# Shaping a minibinder for a winged helix protein

The target is a bacterial winged helix DNA-binding domain-containing protein.

Target sequence: MIIPDDIDPVIHERVRLLIIATLALVPEMSFNELKSTLSLTDGNLSGHSRKLEDAGYIEIEKSFQGRRPHTVLRLTKKGRLAYQRHLEMLRTIVERAEEMQE

Starting minibinder: MSRFRFPRGMSPRFLIAIVLAAAAFKKMSPKEQVRFLEKMEEAAENYGPEEREELLFLLRYLASLRRILRRRRRRRRR

Structure prediction before any mutation:
Amino acid sequence: MIIPDDIDPVIHERVRLLIIATLALVPEMSFNELKSTLSLTDGNLSGHSRKLEDAGYIEIEKSFQGRRPHTVLRLTKKGRLAYQRHLEMLRTIVERAEEMQE
Amino acid sequence: MSRFRFPRGMSPRFLIAIVLAAAAFKKMSPKEQVRFLEKMEEAAENYGPEEREELLFLLRYLASLRRILRRRRRRRRR
């Protein structure tokens, strides 16, 4: 069983996994787009985004559109690779669970 | 439903299902996307409360992705 020792704790969290997965499908997303898509509060998305940024998995670009703050999130190369490894581990776990239920 | 919420008790299988469904959904035509959402909505009515909550989250997630991707597709075609 590989789960406890091989799991990336930053990506394993459900919200952070979906943030990364969404950014893998859409080249870049604004904070507001991502918040609405995942139905998160400002604080929840901000906190999880900080953890992903600290790990080097996303980049956060802050700017202004006129006088309004505008924040864009992008998946880094490091983040994409870490996501792919994590997804492979999840796929394996699901396959084992299905074999046990036969 | 006054407020949509992120599910707390999300299973690993559902997480993978969301990721795979989103990837497939992005490749569908607009017509196929509507049909897929309709089939999922239909299926959700046959499930228990926990599974239904997860499916409703997935429906809303895919609908949001559809809106974003449609908007960006229009910009690229210009």
């Amino acid at each position: 069983m590989i789960i406890p020792d091989d799991i990336d704790p930053v990506i394993h969290e459900r919200v952070r996994l979906l943030i990364i997965a969404t950014l893998a499908l859409v080249p870049e997303m604004s904070f507001n787009e991502l918040k609405s898509t995942l139905s998160l509060t400002d604080g929840n998305l901000s906190g999880h985004s900080r953890k992903l940024e600290d790990a080097g998995y996303i980049e956060i670009e802050k700017s202004f559109q006129g006088r309004r703050p505008h924040t864009v999130l992008r998946l880094t190369k490091k983040g994409r690779l870490a996501y792919q490894r994590h997804l492979e581990m999840l796929r394996t776990i699901v396959e084992r669970a299905e074999e046990m239920q036969e | 439903m006054s407020r949509f919420r992120f599910p707390r008790g999300m299973s690993p299988r559902f997480l993978i299902a969301i990721v795979l469904a989103a990837a497939a959904f992005k490749k569908m035509s607009p017509k196929e996307q509507v049909r897929f959402l309709e089939k999922m909505e239909e299926a959700a009515e046959n499930y228990g409360p926990e599974e239904r909550e997860e499916l409703l989250f997935l429906l809303r997630y895919l609908a949001s992705l559809r809106r974003i991707l449609r908007r960006r597709r229009r910009r690229r075609r210009r």

Every structure and binding outcome here comes from computation rather than experiment.

## The binder's N-terminal loop

Is predicted binding stronger or weaker with Phe4→Thr? Neither: it about equals that of the reference, the best design so far, which for now is the starting one. The binder's Phe4 rests against target Ser39, whereas threonine makes a backbone hydrogen bond to it. A large aromatic ring seems dispensable here, but without a gain the replacement is not kept.

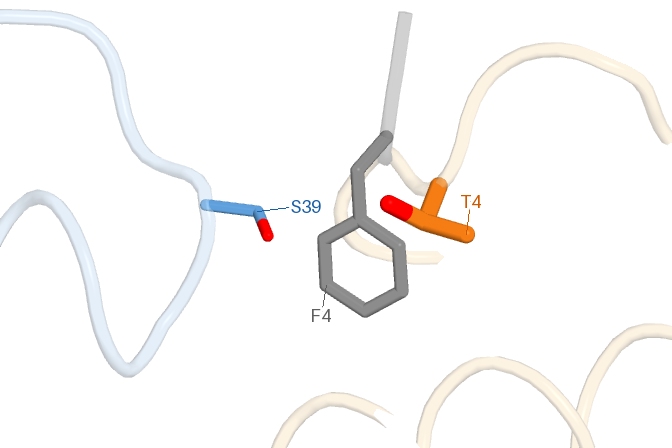
Phe4→Thr beside target Ser39, with the old side chain in gray, the new one in orange and target residues in blue. Each close-up shows one of several predicted models, with close polar atoms joined by dashes; a bond that most other predictions lack is treated as absent in the text.

## Helices 1 and 3 around target Leu25 and Thr37

Does Ala22→Arg disrupt the modelled association? Yes, severely. Ala22, on the binder's first helix, only grazes target Leu25. The arginine variant has no reliable bound structure, so its contacts are unknown, but a long, charged side chain probably cannot fit where a methyl group sat.

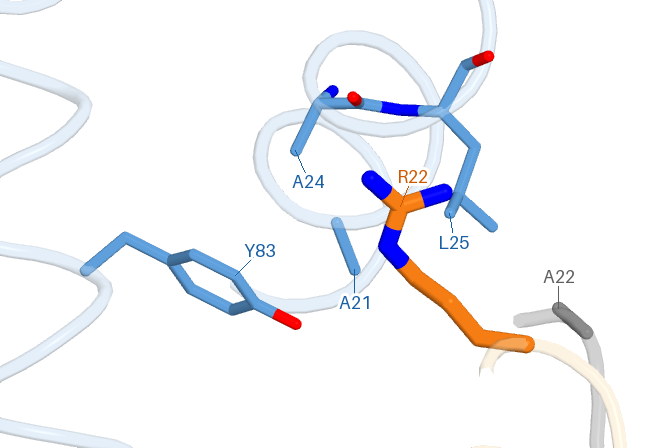
Ala22→Arg laid onto the earlier design's pose, with target Ala21, Ala24, Leu25 and Tyr83.

Would the binder be expected to bind better or worse after Tyr61→Gln? Far worse. On helix 3, Tyr61 hydrogen bonds to target Thr22 and lies against Thr37 and Leu38. With glutamine, the complex can no longer be modelled with confidence. An amide can hydrogen bond too, but it likely lacks the reach and broad, rigid surface that tyrosine supplies.

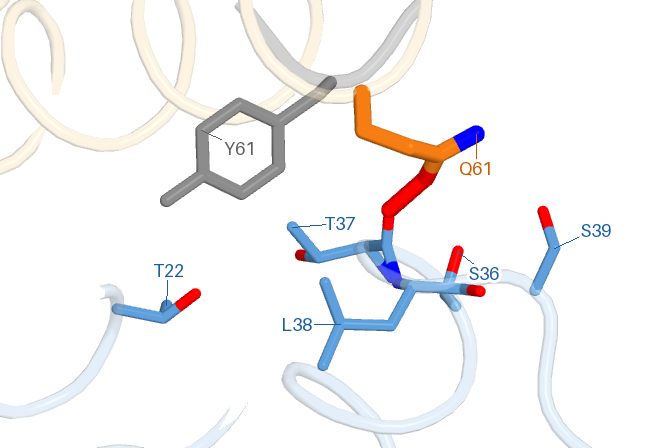
Tyr61→Gln near target Thr22, Ser36, Thr37, Leu38 and Ser39.

Gain, loss or no change in predicted binding from Leu65→Asp? A large loss. Leu65, a turn further along helix 3, lightly brushes target Thr22, Val26 and Thr37, and the aspartate variant yields no trustworthy pose. Partly burying a carboxylate with no positive partner could be costly, even where the original contacts are faint.

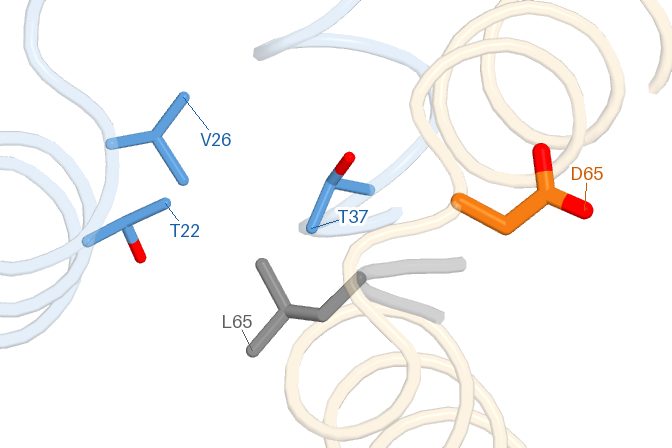
Leu65→Asp laid onto the earlier design's pose, with target Thr22, Val26 and Thr37.

## The patch around target Leu18

Is the Leu15→Phe variant a stronger or weaker binder in the model? Weaker. Leu15, on helix 1, nestles against target Arg14, Leu17 and Leu18. Phenylalanine keeps Arg14 and Leu17 but misses Leu18, and the binder's Ile18 also loses that leucine. Binder Leu69 picks up target Val26, evidently without compensating. The flat ring seems to fit this patch less well than a branched aliphatic chain.

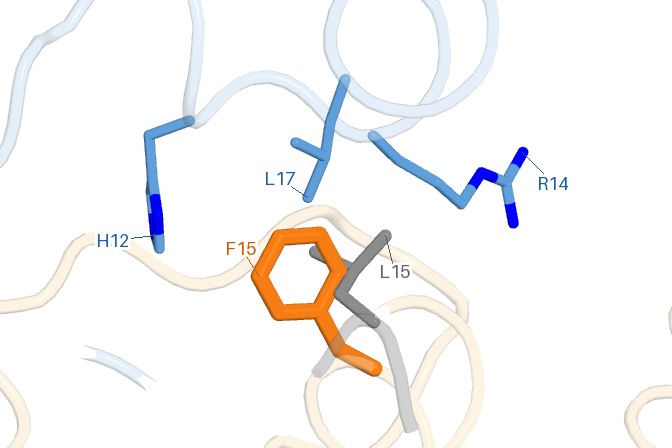
Leu15→Phe with the old binder laid onto the new pose, near target His12, Arg14 and Leu17.

Do Phe6→Leu and Leu15→Tyr together disrupt the predicted association? Yes, they do. The binder's loop residue Phe6 covers target Arg14, Val15, Leu18 and Leu40, while the smaller leucine just skims Val15 and Leu18. Tyr15, like Phe15, misses Leu18. The pose shifts, and binder Val19 meets target Leu17. Thinner coverage of Leu18 is a plausible cause, though the blame cannot be divided between the replacements.

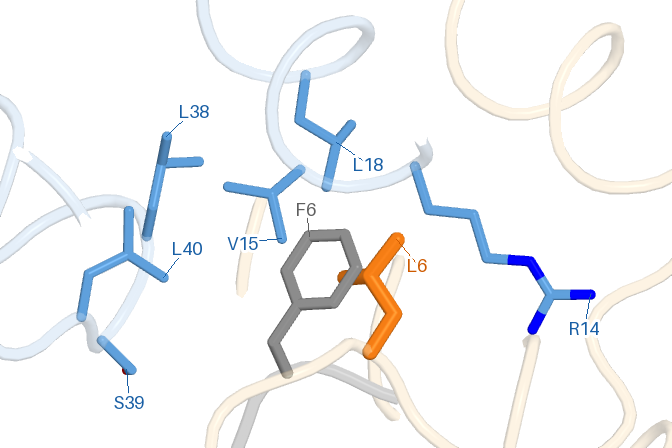
Phe6→Leu among target Arg14, Val15, Leu18, Leu38, Ser39 and Leu40.

## The far end of helix 3

Should binding be better or worse after Arg76→Glu? Neither; it is predicted to be similar. Arg76 has only a glancing contact with target Pro27, and glutamate has no consistent partner. Binder Leu69 again reaches target Val26. Tolerance of a charge reversal suggests that position 76 is peripheral, and the reference stays as it is.

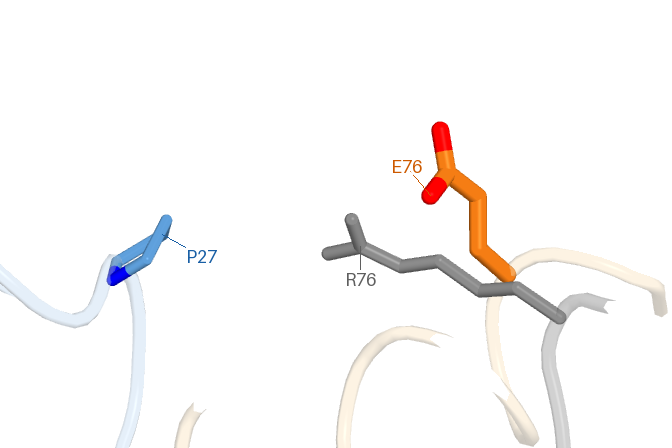
Arg76→Glu beside target Pro27.

Do Leu15→Asn and Arg72→Met bring a computed gain, a loss or no change? A loss. The binder's Arg72 leans on target Val26, hydrogen bonds to the Glu28 backbone and forms a salt bridge with Glu33. Methionine, uncharged and unable to donate such a bond, keeps only Val26. Meanwhile the small, polar Asn15 loses target Leu18 and hardly reaches Arg14 or Leu17, although binder Val19 gains Leu17. Either replacement could explain the decline.

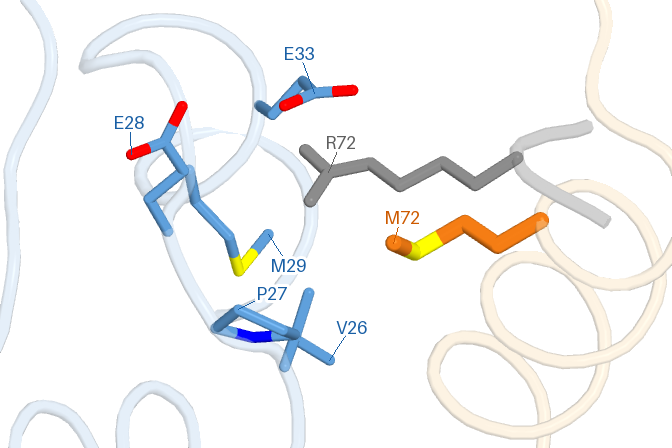
Arg72→Met near target Val26, Pro27, Glu28, Met29 and Glu33.

## The edges of helices 1 and 3

Is modelled binding stronger or weaker with Arg13→Lys? About equal. Arg13, early in binder helix 1, brushes target Val94, Glu98 and Gln101, while lysine holds no lasting contact. Elsewhere, binder Val19 and Leu69 gain target Leu17 and Val26, and binder Met10 loses its backbone hydrogen bond to target Arg14. Arginine's light contacts seem to contribute little in this design.

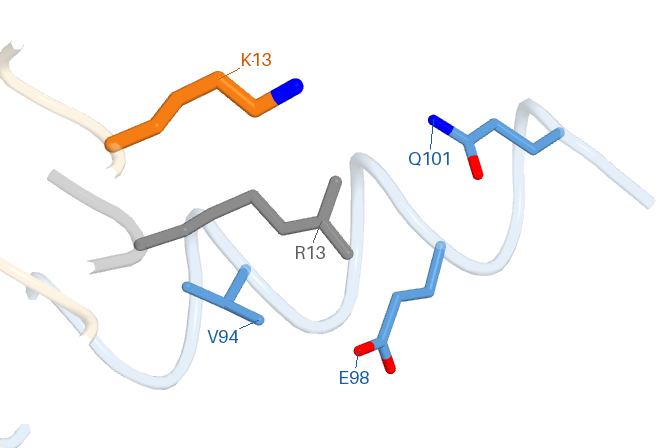
Arg13→Lys near target Val94, Glu98 and Gln101.

Does pairing Leu65→Ile with Arg76→Gln disrupt association? No, it is predicted to be unaffected. Ile65 settles against target Val26, which leucine only grazed, and Gln76 finds no regular partner. The Val19 and Leu69 contacts reappear, while binder Phe6 slips off target Arg14. Set beside the aspartate result, this suggests that position 65 needs hydrophobic character more than one exact shape.

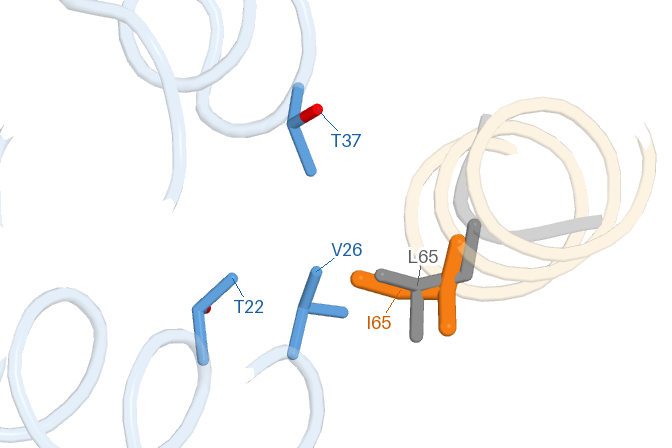
Leu65→Ile near target Thr22, Val26 and Thr37.

Better or worse predicted binding after Arg13→His? Neither, it looks similar. The shorter, mostly neutral histidine gives up arginine's faint target contacts and makes no stable ones, while binder Leu69 meets target Val26 once more. Positive charge seems optional at position 13 here. The starting design remains the reference.

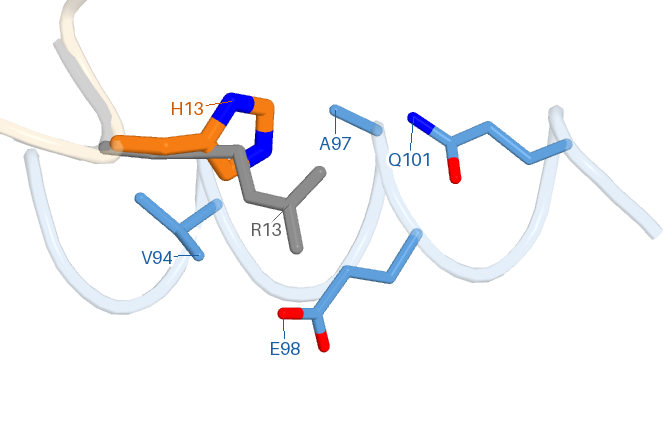
Arg13→His near target Val94, Ala97, Glu98 and Gln101.

## The middle of the interface

Gain, loss or no change in the model from Val19→Asn with Lys26→Gly? A loss. On binder helix 1, Val19 sits against target Ala21 and Leu87, whereas asparagine contacts Leu17 instead. Lys26 lies on target Leu25 and hydrogen bonds to its backbone, but glycine scarcely touches it.

Further off, binder Tyr61 and Leu69 gain target Leu18 and Val26, while Met10 loses its bond to target Arg14 and Ser64 its packing on target Thr37. A polar group among hydrophobic neighbours, the missing lysine bond and glycine's tendency to loosen helices could each contribute.

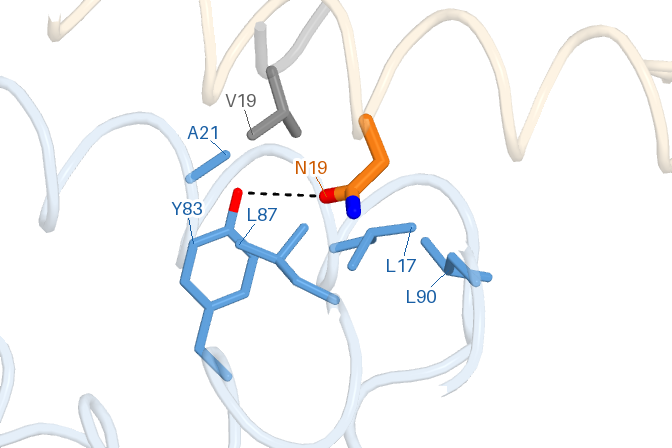
Val19→Asn among target Leu17, Ala21, Tyr83, Leu87 and Leu90.

Is the Tyr61→Phe variant predicted to bind more strongly or more weakly? More weakly. The ring still lies against target Thr37 and Leu38, but without the hydroxyl, the hydrogen bond to Thr22 is gone. That bond appears to matter, and the much larger loss with glutamine suggests that the ring does too.

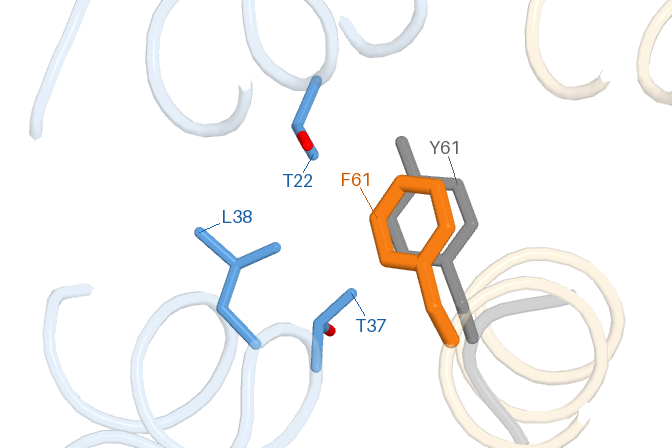
Tyr61→Phe beside target Thr22, Thr37 and Leu38.

## Helix 1 and the target surfaces it crosses

Does Arg13→Trp disrupt the computed association? No, it is about unchanged. Where arginine made only light contact, tryptophan spreads over target Ile93, Val94 and Ala97, and binder Val19 and Leu69 again reach target Leu17 and Val26. The contacts do not explain why this extra packing earns nothing, and the replacement is not kept.

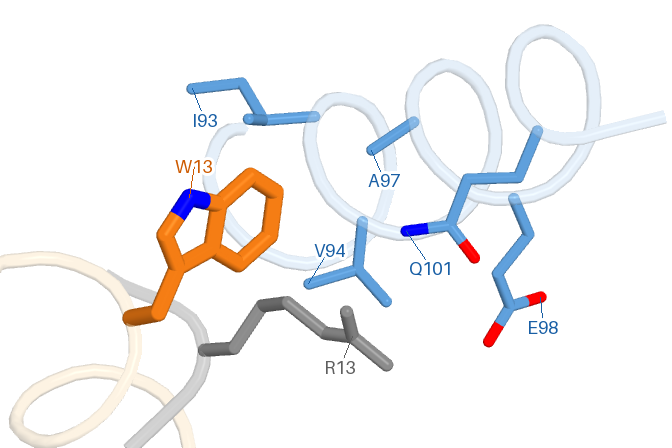
Arg13→Trp near target Ile93, Val94, Ala97, Glu98 and Gln101.

Would the binder be expected to do better or worse after Val19→Ile and Glu41→Ala? Better. Isoleucine keeps valine's hold on target Ala21 and Leu87 and, being a carbon longer, also reaches Leu17. Position 41, on binder helix 2, has no persistent target contact before or after. Binder Leu69 gains target Val26, as it does in several unimproved variants.

Fuller hydrophobic packing at position 19 is a plausible explanation, but neither replacement is tested alone. Both are carried into the new reference.

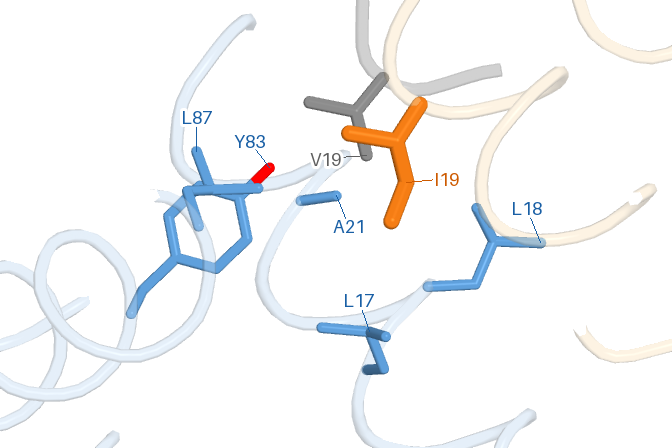
Val19→Ile among target Leu17, Leu18, Ala21, Tyr83 and Leu87.

Predicted gain, loss or no change from Ala22→Ile? A large loss against the new reference. Isoleucine presses on target Leu25, which alanine only grazed, but on helix 3 the binder's Ser64 loses its hydrogen bond to target Thr37. Since arginine also fares badly here, size is the likely problem: extra bulk may keep the binder from seating properly. Ala22 stays.

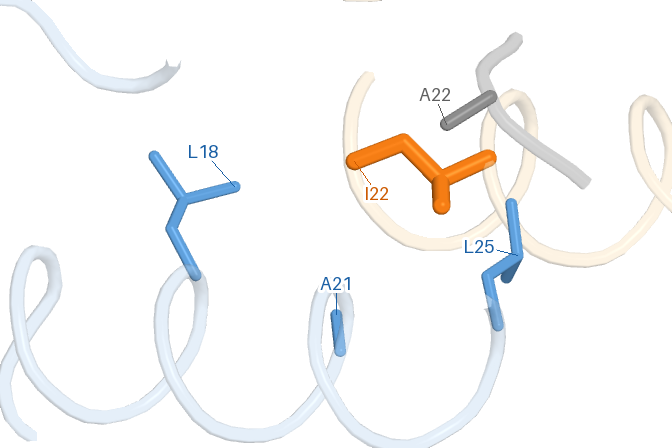
Ala22→Ile near target Leu18, Ala21 and Leu25.

Is predicted binding stronger or weaker with Leu20→Asp? Stronger. Leu20, on binder helix 1, has no steady partner on the target, whereas aspartate forms a salt bridge with target Arg91. The binder's Met10, Pro12 and Ile16 gain packing on target Leu18, Leu90 and Arg91, respectively, although Ile19 lets go of Leu17.

Unlike at position 65, the carboxylate has an opposite charge to pair with, which probably accounts for the benefit. This variant becomes the reference.

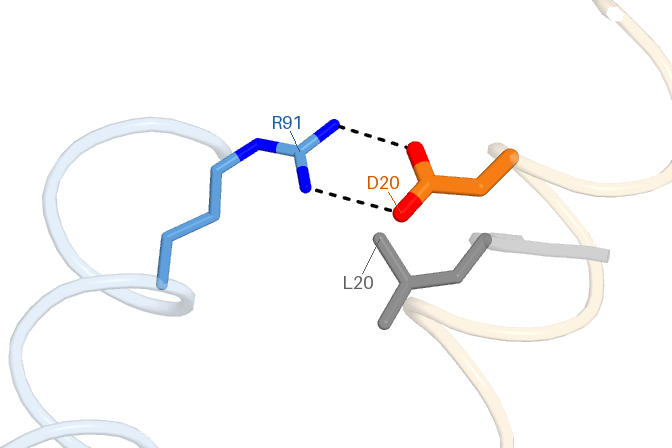
Leu20→Asp beside target Arg91.

## The resulting complex

The best design overall carries Val19→Ile, Leu20→Asp and Glu41→Ala. It is predicted to bind far better than the starting design, and its interface is modelled with confidence.

Final minibinder: MSRFRFPRGMSPRFLIAIIDAAAAFKKMSPKEQVRFLEKMAEAAENYGPEEREELLFLLRYLASLRRILRRRRRRRRR

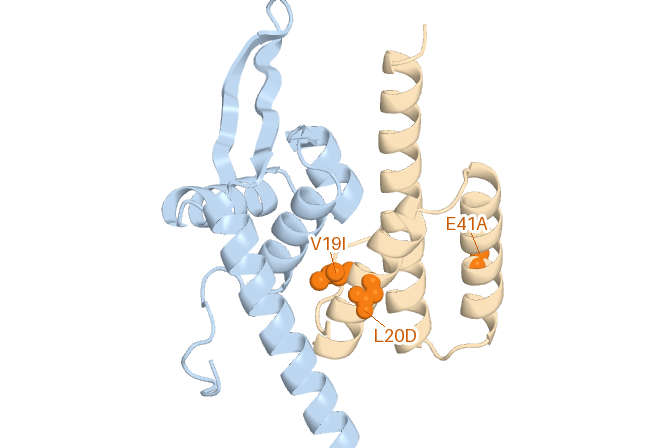
The whole final complex, with the target in pale blue, the binder in pale orange and side chains that differ from the start as orange spheres.

## What this target wants from a binder

The predictions favor well-fitted hydrophobic cover for target Leu18 and its neighbours, supplied by binder Phe6, Met10, Leu15, Ile18 and Phe57. At position 15, leucine does better than phenylalanine. Further along helix 1, Ile16 covers target Leu90 and Val94, and the best design places Ile19 against target Ala21 and Leu87.

They also favor polar groups with specific partners: binder Asp20 with target Arg91, and Tyr61, with both ring and hydroxyl, at target Thr22, Thr37 and Leu38. The best design keeps Lys26 bonded to the target Leu25 backbone, Ser64 bonded to target Thr37, and Arg71 and Arg72 paired with target Glu33, though none of these is tested alone.

Binder positions 4, 13 and 76 tolerate the replacements tried on the starting design, although Arg13 does form a salt bridge with target Glu98 in the final model. The predictions argue against bulk at position 22, where alanine fits, against aspartate at position 65, where leucine or isoleucine serves, and against trading away either part of Tyr61.